Interviewer: What is the target, and where does the antibody sit?

Designer: It is a fucolectin tachylectin-4 pentraxin-1 domain-containing protein from Mytilus. The antibody Fv covers a loop and the neighbouring strands. All structures and binding effects here are computed predictions, not measurements.

Interviewer: The target sequence is: MDFVNSTKQTQILQDVLVKNCQGRKSEKCVEDVAHKKPTGQSSTYSPTAQYNSSHGVDRLIPSGIVYMVVTNRERNPFWWVNLGREYLVERVEIWNRKDCSSCAERTRNMDVTVGPTLNEMKLCAHYKGPSQTGEHLVLGCTKRMRGRYVKLQIQRTDYLNFLEVKVFALKTCSN

The starting antibody is: VH: QVQLVQSGAEVKKPGASVKVSCKAFGYTFTDHSIHWVRQAPGQGLEWVGWIKPDDGDTNYAQKFQGRVTMTRDTSISTAYMELSRLRSDDTAVYYCARGNSSIDAFDIWGQGTMVTVSS VL: DIQMTQSPSSVSASVGDRVTIACRASESVFNFLNWYQQRPGKAPQLLIYAANKLYSGVPSRFSGSGSGTDFTLTINSLQPEDFATYYCQQLFSKATTFGGGTKLEIK

The predicted pose of the binder on its target:
């Protein structure tokens, strides 16, 4: 498999792990559970309609870079999603912005944490970076982690910016 | 009914340790965190830390790092808080509270355990 | 740590009055703001979670509002049993913190 872009390897792994739950009792599936879930972020770059936190889970990874997550430049900016209930989170995937290479490099020294409340977070993964334009990051938790929240936080004074986050977690298949 | 029941009052001398228990009833003990909150006489509420009963993970307020240990025994649905090297300013009522992750709040509180530290 | 500042520290009011208690966070806690009532000699009890959601069994005369850094608990038509101390709490950051409390005294 070709590793010119880490996206290809991660896409293949993603495809293998995602299962259709139809017709299978008590079987567990790994799916993105973040789509259109409630979000927040430490600050929002102007204009706020263009850069607010909800753009991180709208499943739009556009070639036109009109709408994305962007905070202000600040100490240790963060973004979070509330998954609506607890899941066993396996990995977090992040699509970086495509429009600005120096902006893409802002994604670095980033902690991905998972927990049942924002007060009770544990580290899932640390990403050293820097990331590149349009990069698709696949960040696996060292072990599957129970959580209702997933948070991204860079450990720098900078902007936090990206196009999309998907959170892959176990769901129980049932009738 | 959902409730948290704590061990009885304790009187200790400076330098000793105290271990307070908190037994859960009426819900799945491993589904929610247990937080410990103390209140000195006439004072406000001060968070001590939490424990996750499912895996035993803990997080302590910086003020108590190195002096507090939180544990649990899932077979009897009980959480414990042990505070060592007691000082007179540790005199307080110690509450356990359930951290309900569905609503992000402490929805059930124990009755409190008075710990008095005096020479 | 996120500092939670309550005002006033105490208030006296009559039965039937409308009372408002303020809570300010030193940085945004979004809507992760809870209100508790503590009657003398008793454990705290949850009143409001998520800034404005009424906990089960709490009378509708209690309400919460605000987001970010500025929050308010309102008691409409104060009752004798509302004599208590009220605490706000942020449950957003790694170290949850409480406000200093507001003692409500019924005239």
């Amino acid at each position: 498999m070709d590793f010119v872009n880490s996206t290809k390897q991660t896409q293949i792994l993603q495809d293998v792990l995602v299962k259709n739950c139809q017709g299978r009792k008590s079987e567990k599936c790994v799916e993105d559970v973040a789509h259109k879930k409630p979000t927040g972020q430490s600050s929002t770059y102007s204009p706020t309609a263009q850069y607010n936190s909800s753009h991180g889970v709208d499943r739009l990874i556009p070639s036109g870079i009109v709408y994305m997550v962007v905070t202000n430049r600040e100490r240790n900016p963060f973004w979070w999603v509330n998954l609506g209930r607890e899941y066993l989170v396996e990995r977090v995937e992040i699509w970086n912005r495509k429009d600005c290479s120096s902006c893409a490099e802002r994604t670095r020294n980033m902690d991905v944490t998972v927990g049942p409340t924002l007060n009770e977070m544990k580290l899932c993964a640390h990403y050293k970076g820097p990331s590149q334009t349009g990069e698709h990051l696949v960040l696996g938790c060292t072990k599957r982690m129970r959580g209702r929240y997933v948070k991204l936080q860079i450990q720098r004074t900078d902007y936090l910016n990206f196009l999309e986050v998907k959170v892959f977690a176990l769901k129980t298949c049932s009738n | 009914q959902v409730q948290l029941v704590q061990s009885g009052a304790e009187v200790k001398k400076p330098g000793a340790s105290v271990k307070v228990s908190c037994k859960a009833f009426g819900y799945t003990f491993t589904d929610h965190s247990i937080h410990w909150v103390r209140q000195a006489p006439g004072q406000g509420l001060e968070w001590v830390g939490w424990i996750k009963p499912d895996d035993g993970d803990t997080n302590y307020a910086q003020k108590f790092q190195g002096r507090v240990t939180m544990t649990r025994d899932t077979s009897i649905s009980t959480a414990y808080m042990e505070l060592s090297r007691l000082r007179s300013d540790d005199t307080a009522v110690y509450y356990c509270a359930r951290g309900n992750s569905s609503i992000d709040a402490f929805d059930i509180w124990g009755q409190g355990t008075m710990v008095t530290v005096s020479s | 740590d996120i500092q939670m500042t309550q005002s006033p520290s105490s208030v006296s009011a009559s039965v039937g009055d409308r009372v408002t208690i303020a809570c300010r966070a030193s940085e945004s806690v979004f809507n992760f703001l809870n209100w508790y009532q503590q009657r003398p000699g008793k454990a705290p009890q949850l009143l409001i979670y998520a800034a404005n959601k009424l906990y089960s069994g709490v009378p509708s005369r209690f309400s919460g509002s605000g987001s970010g850094t500025d929050f308010t608990l309102t008691i409409n038509s104060l009752q004798p049993e509302d004599f208590a101390t009220y605490y706000c709490q942020q449950l957003f950051s790694k170290a949850t913190t409480f406000g200093g409390g507001t003692k409500l005294e019924i005239k």

How do they meet?

Designer: Numbering is sequential along each chain, with H: and L: marking the heavy and light chains and target residues unprefixed. The heavy chain hydrogen-bonds to Glu120 and forms salt bridges with Lys122, Arg146 and Arg148. The light chain holds Asn119 and lays phenylalanines against Phe78, Trp80, Leu118 and Tyr149.

Interviewer: H:Ser102 in CDR-H3 only grazes Arg148. Is binding preserved, improved, or reduced following H:S102E?

Designer: Preserved, in the prediction. Glutamate also just brushes Arg148, forming no salt bridge despite its complementary charge. Serine stays.

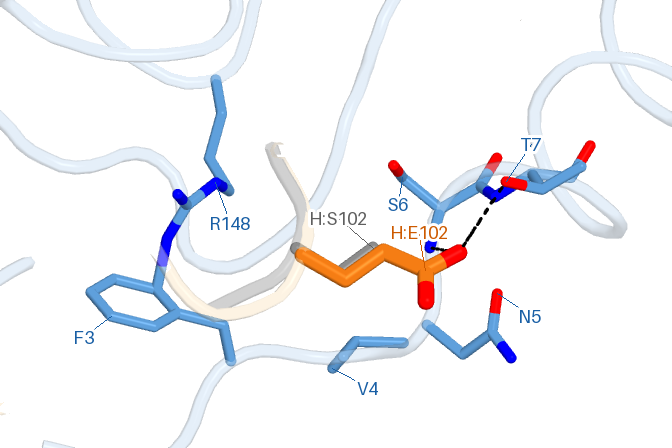
H:S102E near Arg148 and target residues Phe3 to Thr7, with the old binder overlaid on the new pose, the old side chain gray, the new orange and the target blue. In every panel, a dashed line is a polar contact in that particular model; only those that persist from model to model count as bonds in the text.

Interviewer: H:Lys52 in CDR-H2 rests against Pro116 and Glu120, hydrogen-bonding to the latter's backbone. With H:K52Q, is binding tightened or loosened?

Designer: Tightened, by the look of the model, so it carries forward. Glutamine hydrogen-bonds to Glu120, though H:Trp50 loses a bond to Asn119. The new bond may suit this polar spot better.

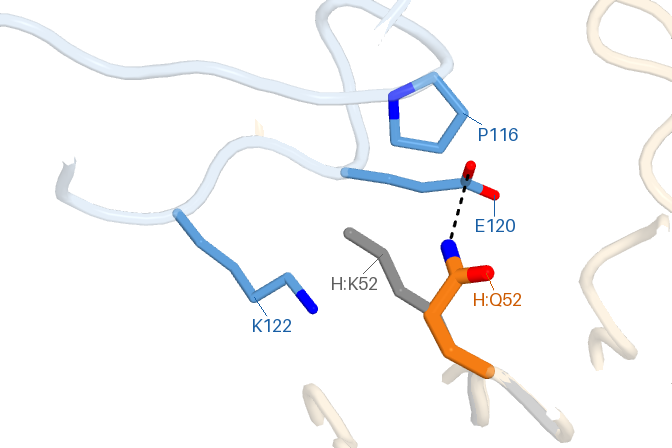
H:K52Q with Pro116, Glu120 and Lys122.

Interviewer: L:Phe32 in CDR-L1 lies against Trp80, Leu118 and Tyr149. Is L:F32V a help, a hindrance, or neither?

Designer: A large predicted hindrance, leaving no reliable pose. Valine is probably too short to replace the ring in this hydrophobic patch.

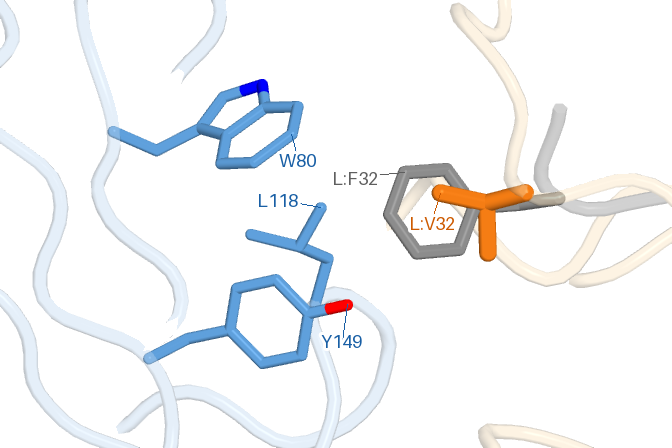
L:F32V with Trp80, Leu118 and Tyr149.

Interviewer: H:Asp55 and H:Asp57 in CDR-H2 form salt bridges with Lys122. Changing them along with that same phenylalanine gives H:D55E + H:D57Q + L:F32M. Is binding preserved, improved, or reduced?

Designer: Greatly reduced, the prediction says, and the placement becomes uncertain. Losing a charge or an aromatic ring could matter, but this round cannot separate the substitutions.

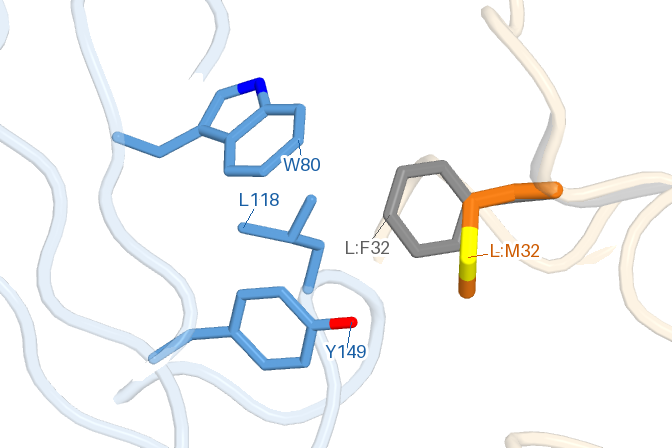
L:F32M overlaid on the earlier design's pose, with Trp80, Leu118 and Tyr149.

Interviewer: L:Ala95 in CDR-L3 hardly reaches Asn119. Does L:A95P tighten or loosen binding?

Designer: It loosens modelled binding sharply, with no dependable pose. Proline restricts the backbone and may distort the loop that holds Asn119.

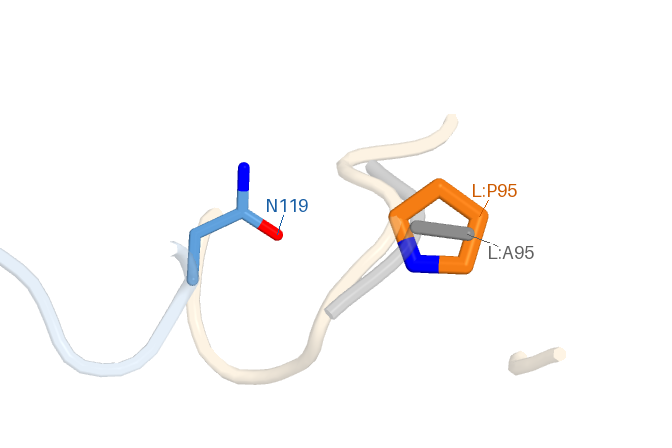
L:A95P beside Asn119.

Interviewer: Its neighbour L:Thr96 also skims Asn119. What is your verdict on L:T96L?

Designer: A major hindrance, as computed. No trustworthy pose shows why, though the small polar threonine may support the loop's shape.

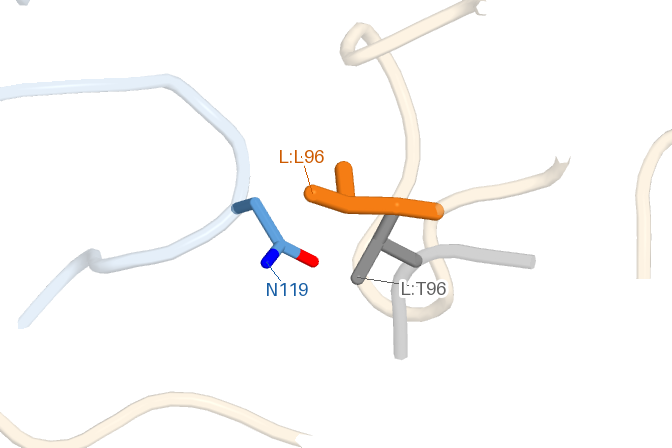
L:T96L beside Asn119.

Interviewer: In the same loop, L:Ser93 hydrogen-bonds to Asn119 through its backbone. Is binding preserved, improved, or reduced following L:S93Y?

Designer: Reduced, in the model. Tyrosine only grazes Asn119, and the backbone bond from L:Lys94 disappears too. The bulky ring may push the loop out of alignment.

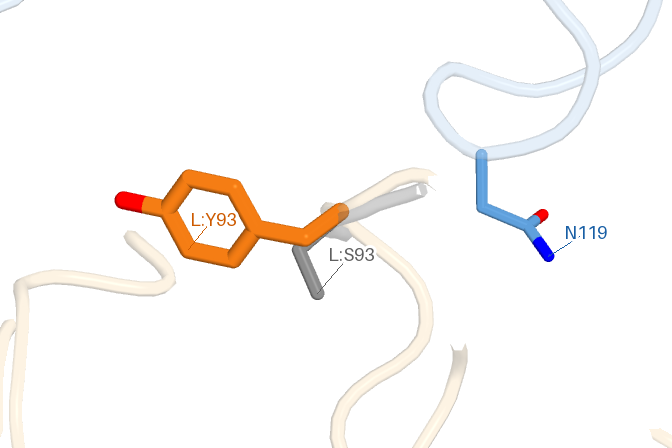
L:S93Y beside Asn119.

Interviewer: And L:Lys94, with that backbone bond to Asn119? Does L:K94L tighten or loosen binding?

Designer: Predicted binding is far looser, and the pose is in doubt. Although the bond uses the backbone, the position seems to prefer a long, charged side chain to a branched hydrophobic one.

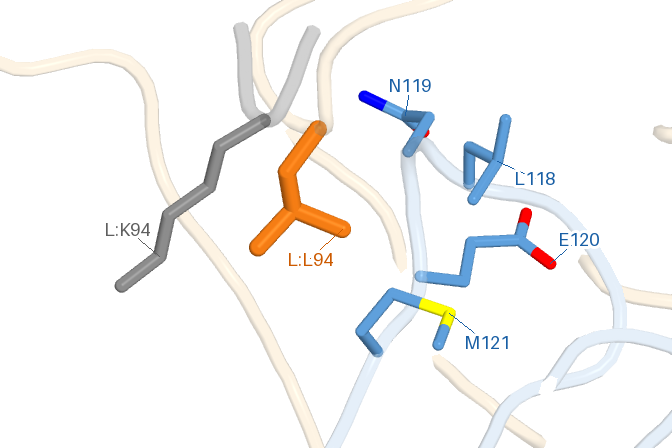
L:K94L overlaid on the earlier design's pose, with Leu118, Asn119, Glu120 and Met121.

Interviewer: L:Leu91, also in CDR-L3, presses against Asn119. Is L:L91G a help, a hindrance, or neither?

Designer: A severe predicted hindrance, without a credible pose. Glycine removes the side chain and adds flexibility, probably leaving Asn119 unsupported.

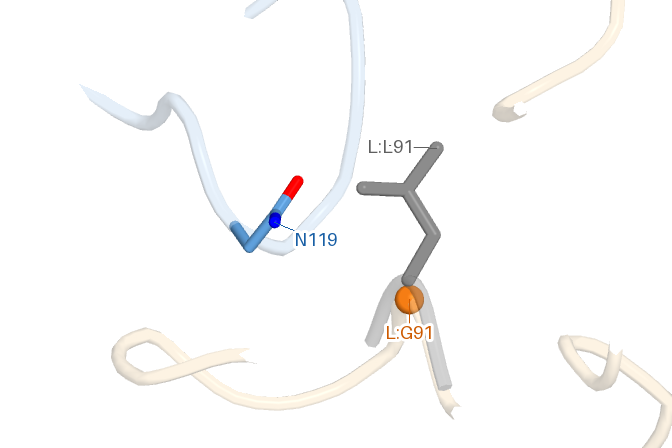
L:L91G beside Asn119.

Interviewer: H:Asp31 in CDR-H1 lightly touches Arg146. Is binding preserved, improved, or reduced following H:D31W?

Designer: Reduced, by prediction. Tryptophan finds no lasting contact, and a small acid plausibly suits the nearby arginine better. The best design so far still carries only H:K52Q.

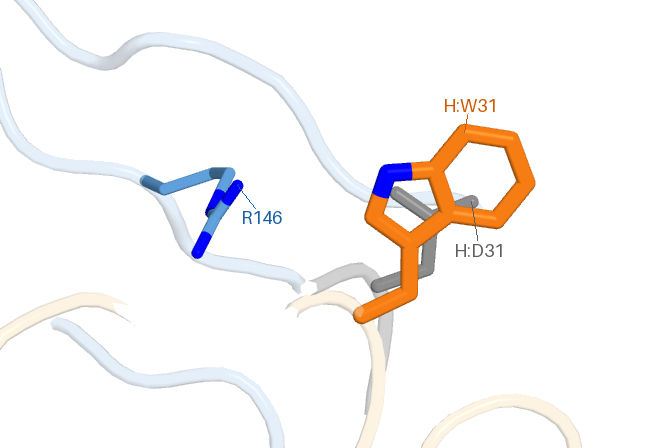
H:D31W with Arg146.

Interviewer: H:Ile103 in CDR-H3 has marginal contact with Arg148. With H:I103Y, is binding tightened or loosened?

Designer: Tightened, going by the model, and it joins the best design so far. Tyrosine's contact is just as marginal. Elsewhere, the H:Asp31 backbone gains a hydrogen bond to Arg146, while L:Phe30 leaves Gln41. The effect may be indirect, since tyrosine's own contacts don't explain it.

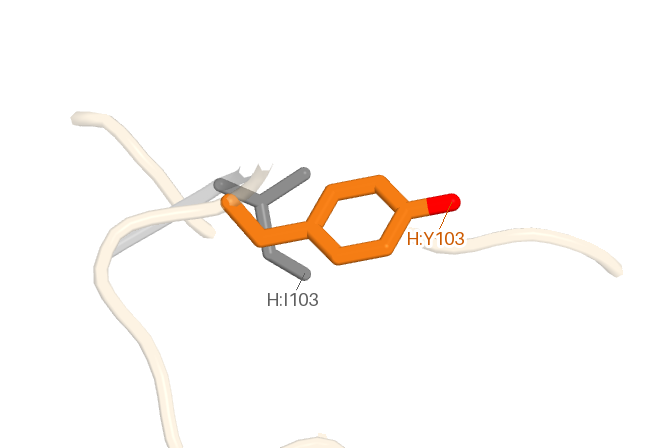
H:I103Y, with no target residue near enough to be drawn.

Interviewer: H:Gly99 in CDR-H3 has no consistent target contact. What is your verdict on H:G99T?

Designer: Neither help nor hindrance, as modelled, so glycine stays. Threonine brushes Thr117 and Glu120, H:Gln52 bonds to Lys122, and L:Phe30 regains Gln41. But H:Asp31 loses its bond to Arg146, and H:Trp50 its bond to the Asn119 backbone. These may cancel out.

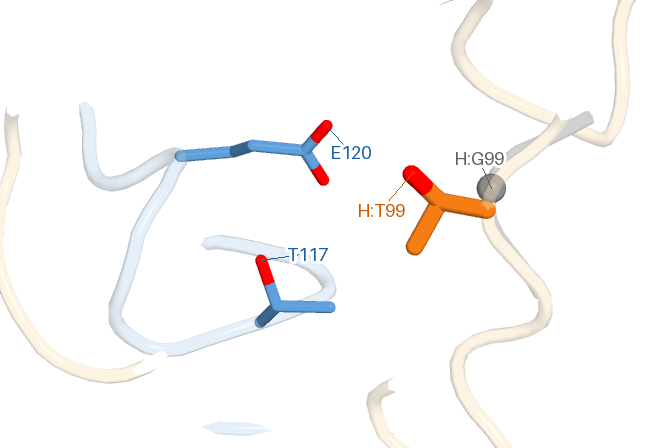
H:G99T with Thr117 and Glu120.

Interviewer: Back to L:Leu91, resting against Asn119. Is binding preserved, improved, or reduced following L:L91T?

Designer: Heavily reduced in the prediction, with no convincing pose. Taken with the glycine result, this suggests that leucine's hydrophobic bulk matters.

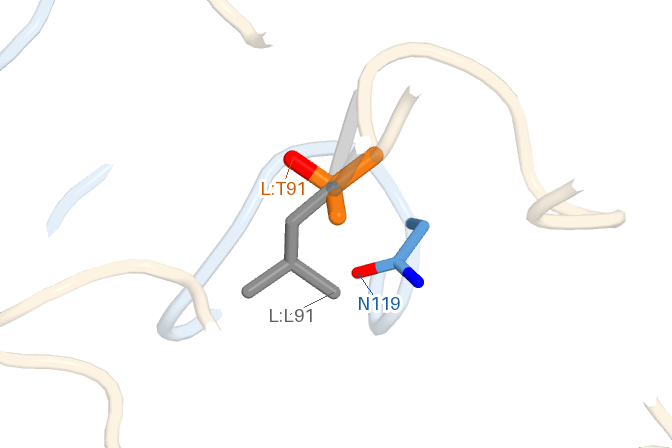
L:L91T beside Asn119.

Interviewer: L:Phe30 in CDR-L1 sits against Phe78 and Trp80. Does L:F30M tighten or loosen binding?

Designer: It loosens computed binding. Methionine keeps both partners and reaches Gln41, while H:Asp31 loses its bond to Arg146. A flat ring probably fits these aromatics better than a flexible chain does.

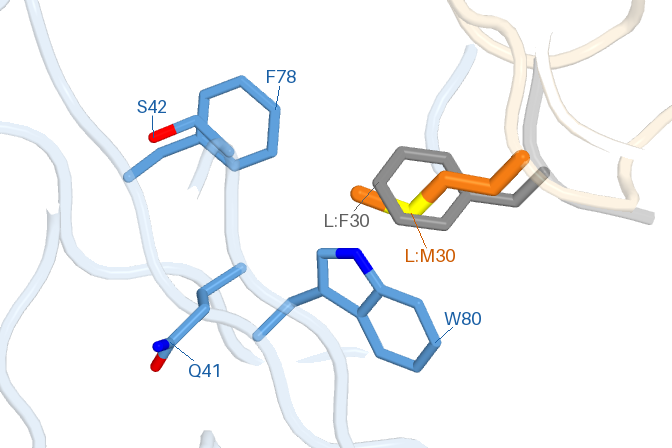
L:F30M with Gln41, Ser42, Phe78 and Trp80.

Interviewer: H:Ser33 in CDR-H1 hydrogen-bonds to Glu120. Is H:S33N a help, a hindrance, or neither?

Designer: Neither, really, in the prediction. Asparagine lies against Glu120 and bonds to both it and Arg146, and H:Trp50 meets Lys122. New polar contacts may only repay the cost of shedding water. Serine stays.

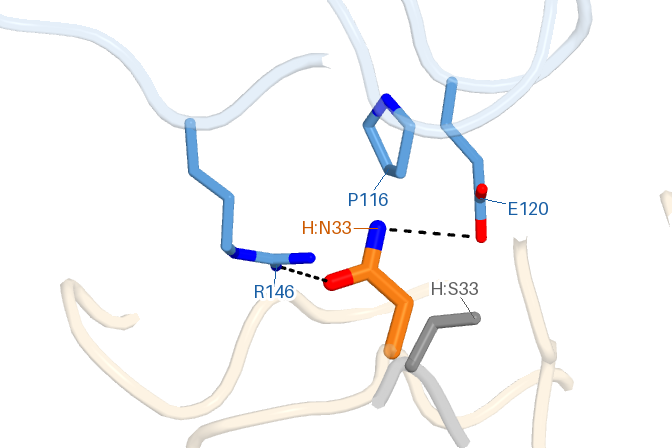
H:S33N with Pro116, Glu120 and Arg146.

Interviewer: In the best design so far, H:Gln52 now hydrogen-bonds to Arg146, H:Gly99 has no stable contact, and the L:Lys94 backbone bonds to Asn119. Is binding preserved, improved, or reduced following H:Q52R + H:G99T + L:K94R?

Designer: Improved, as predicted, and all three are kept. H:Arg52 lies along Pro116 and Lys122, despite the latter's like charge, and bonds to the Glu120 backbone. H:Thr99 hydrogen-bonds to Glu120, and L:Arg94 keeps the bond to Asn119.

L:Phe30 regains Gln41, while L:Phe92 adds contact with Trp80 and a backbone-to-backbone bond with Asn119. H:Asp31 and H:Asp54 lose their links to Arg146, and H:Trp50 its bond to the Asn119 backbone. A closer fit around the target loop may outweigh those losses, but no single substitution can take the credit.

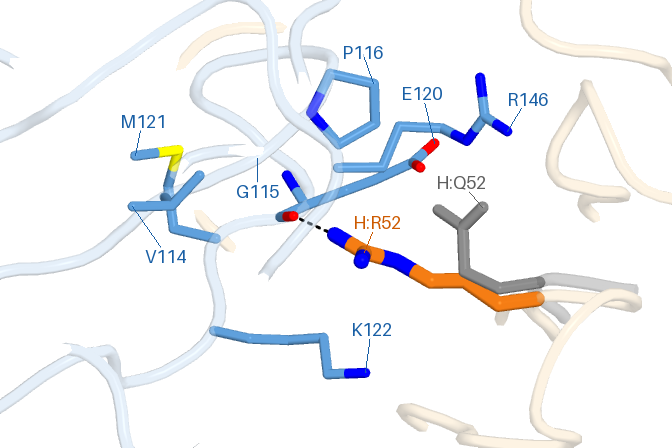
H:Q52R with Pro116, Glu120, Lys122 and Arg146.

Interviewer: Which design is best overall?

Designer: The one carrying H:K52R + H:G99T + H:I103Y + L:K94R. It is predicted to bind far better than the start, with a confidently modelled interface. Its sequence is: VH: QVQLVQSGAEVKKPGASVKVSCKAFGYTFTDHSIHWVRQAPGQGLEWVGWIRPDDGDTNYAQKFQGRVTMTRDTSISTAYMELSRLRSDDTAVYYCARTNSSYDAFDIWGQGTMVTVSS VL: DIQMTQSPSSVSASVGDRVTIACRASESVFNFLNWYQQRPGKAPQLLIYAANKLYSGVPSRFSGSGSGTDFTLTINSLQPEDFATYYCQQLFSRATTFGGGTKLEIK

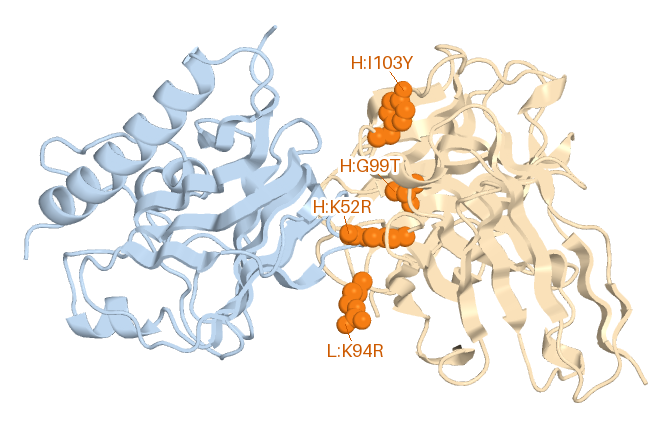
The final complex, with the target pale blue, the binder pale orange and side chains that differ from the start as orange spheres.

Interviewer: What does this target want from a binder?

Designer: The predictions favor aromatic rings at L:Phe30 and L:Phe32, which join L:Phe92 over the patch of Phe78, Trp80, Leu118 and Tyr149. Around Asn119, they favor the hydrophobic bulk of L:Leu91 and backbone hydrogen bonds from CDR-L3, with a small serine at L:93 and lysine or arginine at L:94.

In the favored heavy chain, H:Ser33, H:His35, H:Arg52 and H:Thr99 donate hydrogen bonds to Glu120, with H:Trp50 lying against it. Acidic H:Asp55 pairs with Lys122, and CDR-H3 bonds to Arg148 and Tyr149, with tyrosine preferred to isoleucine at H:103.

The predictions argue against replacing the CDR-L1 rings with nonaromatic side chains, shrinking L:Leu91, or putting tryptophan at H:31. They also disfavor proline or added hydrophobic bulk in the stretch from L:93 to L:96, even where a residue scarcely meets the target.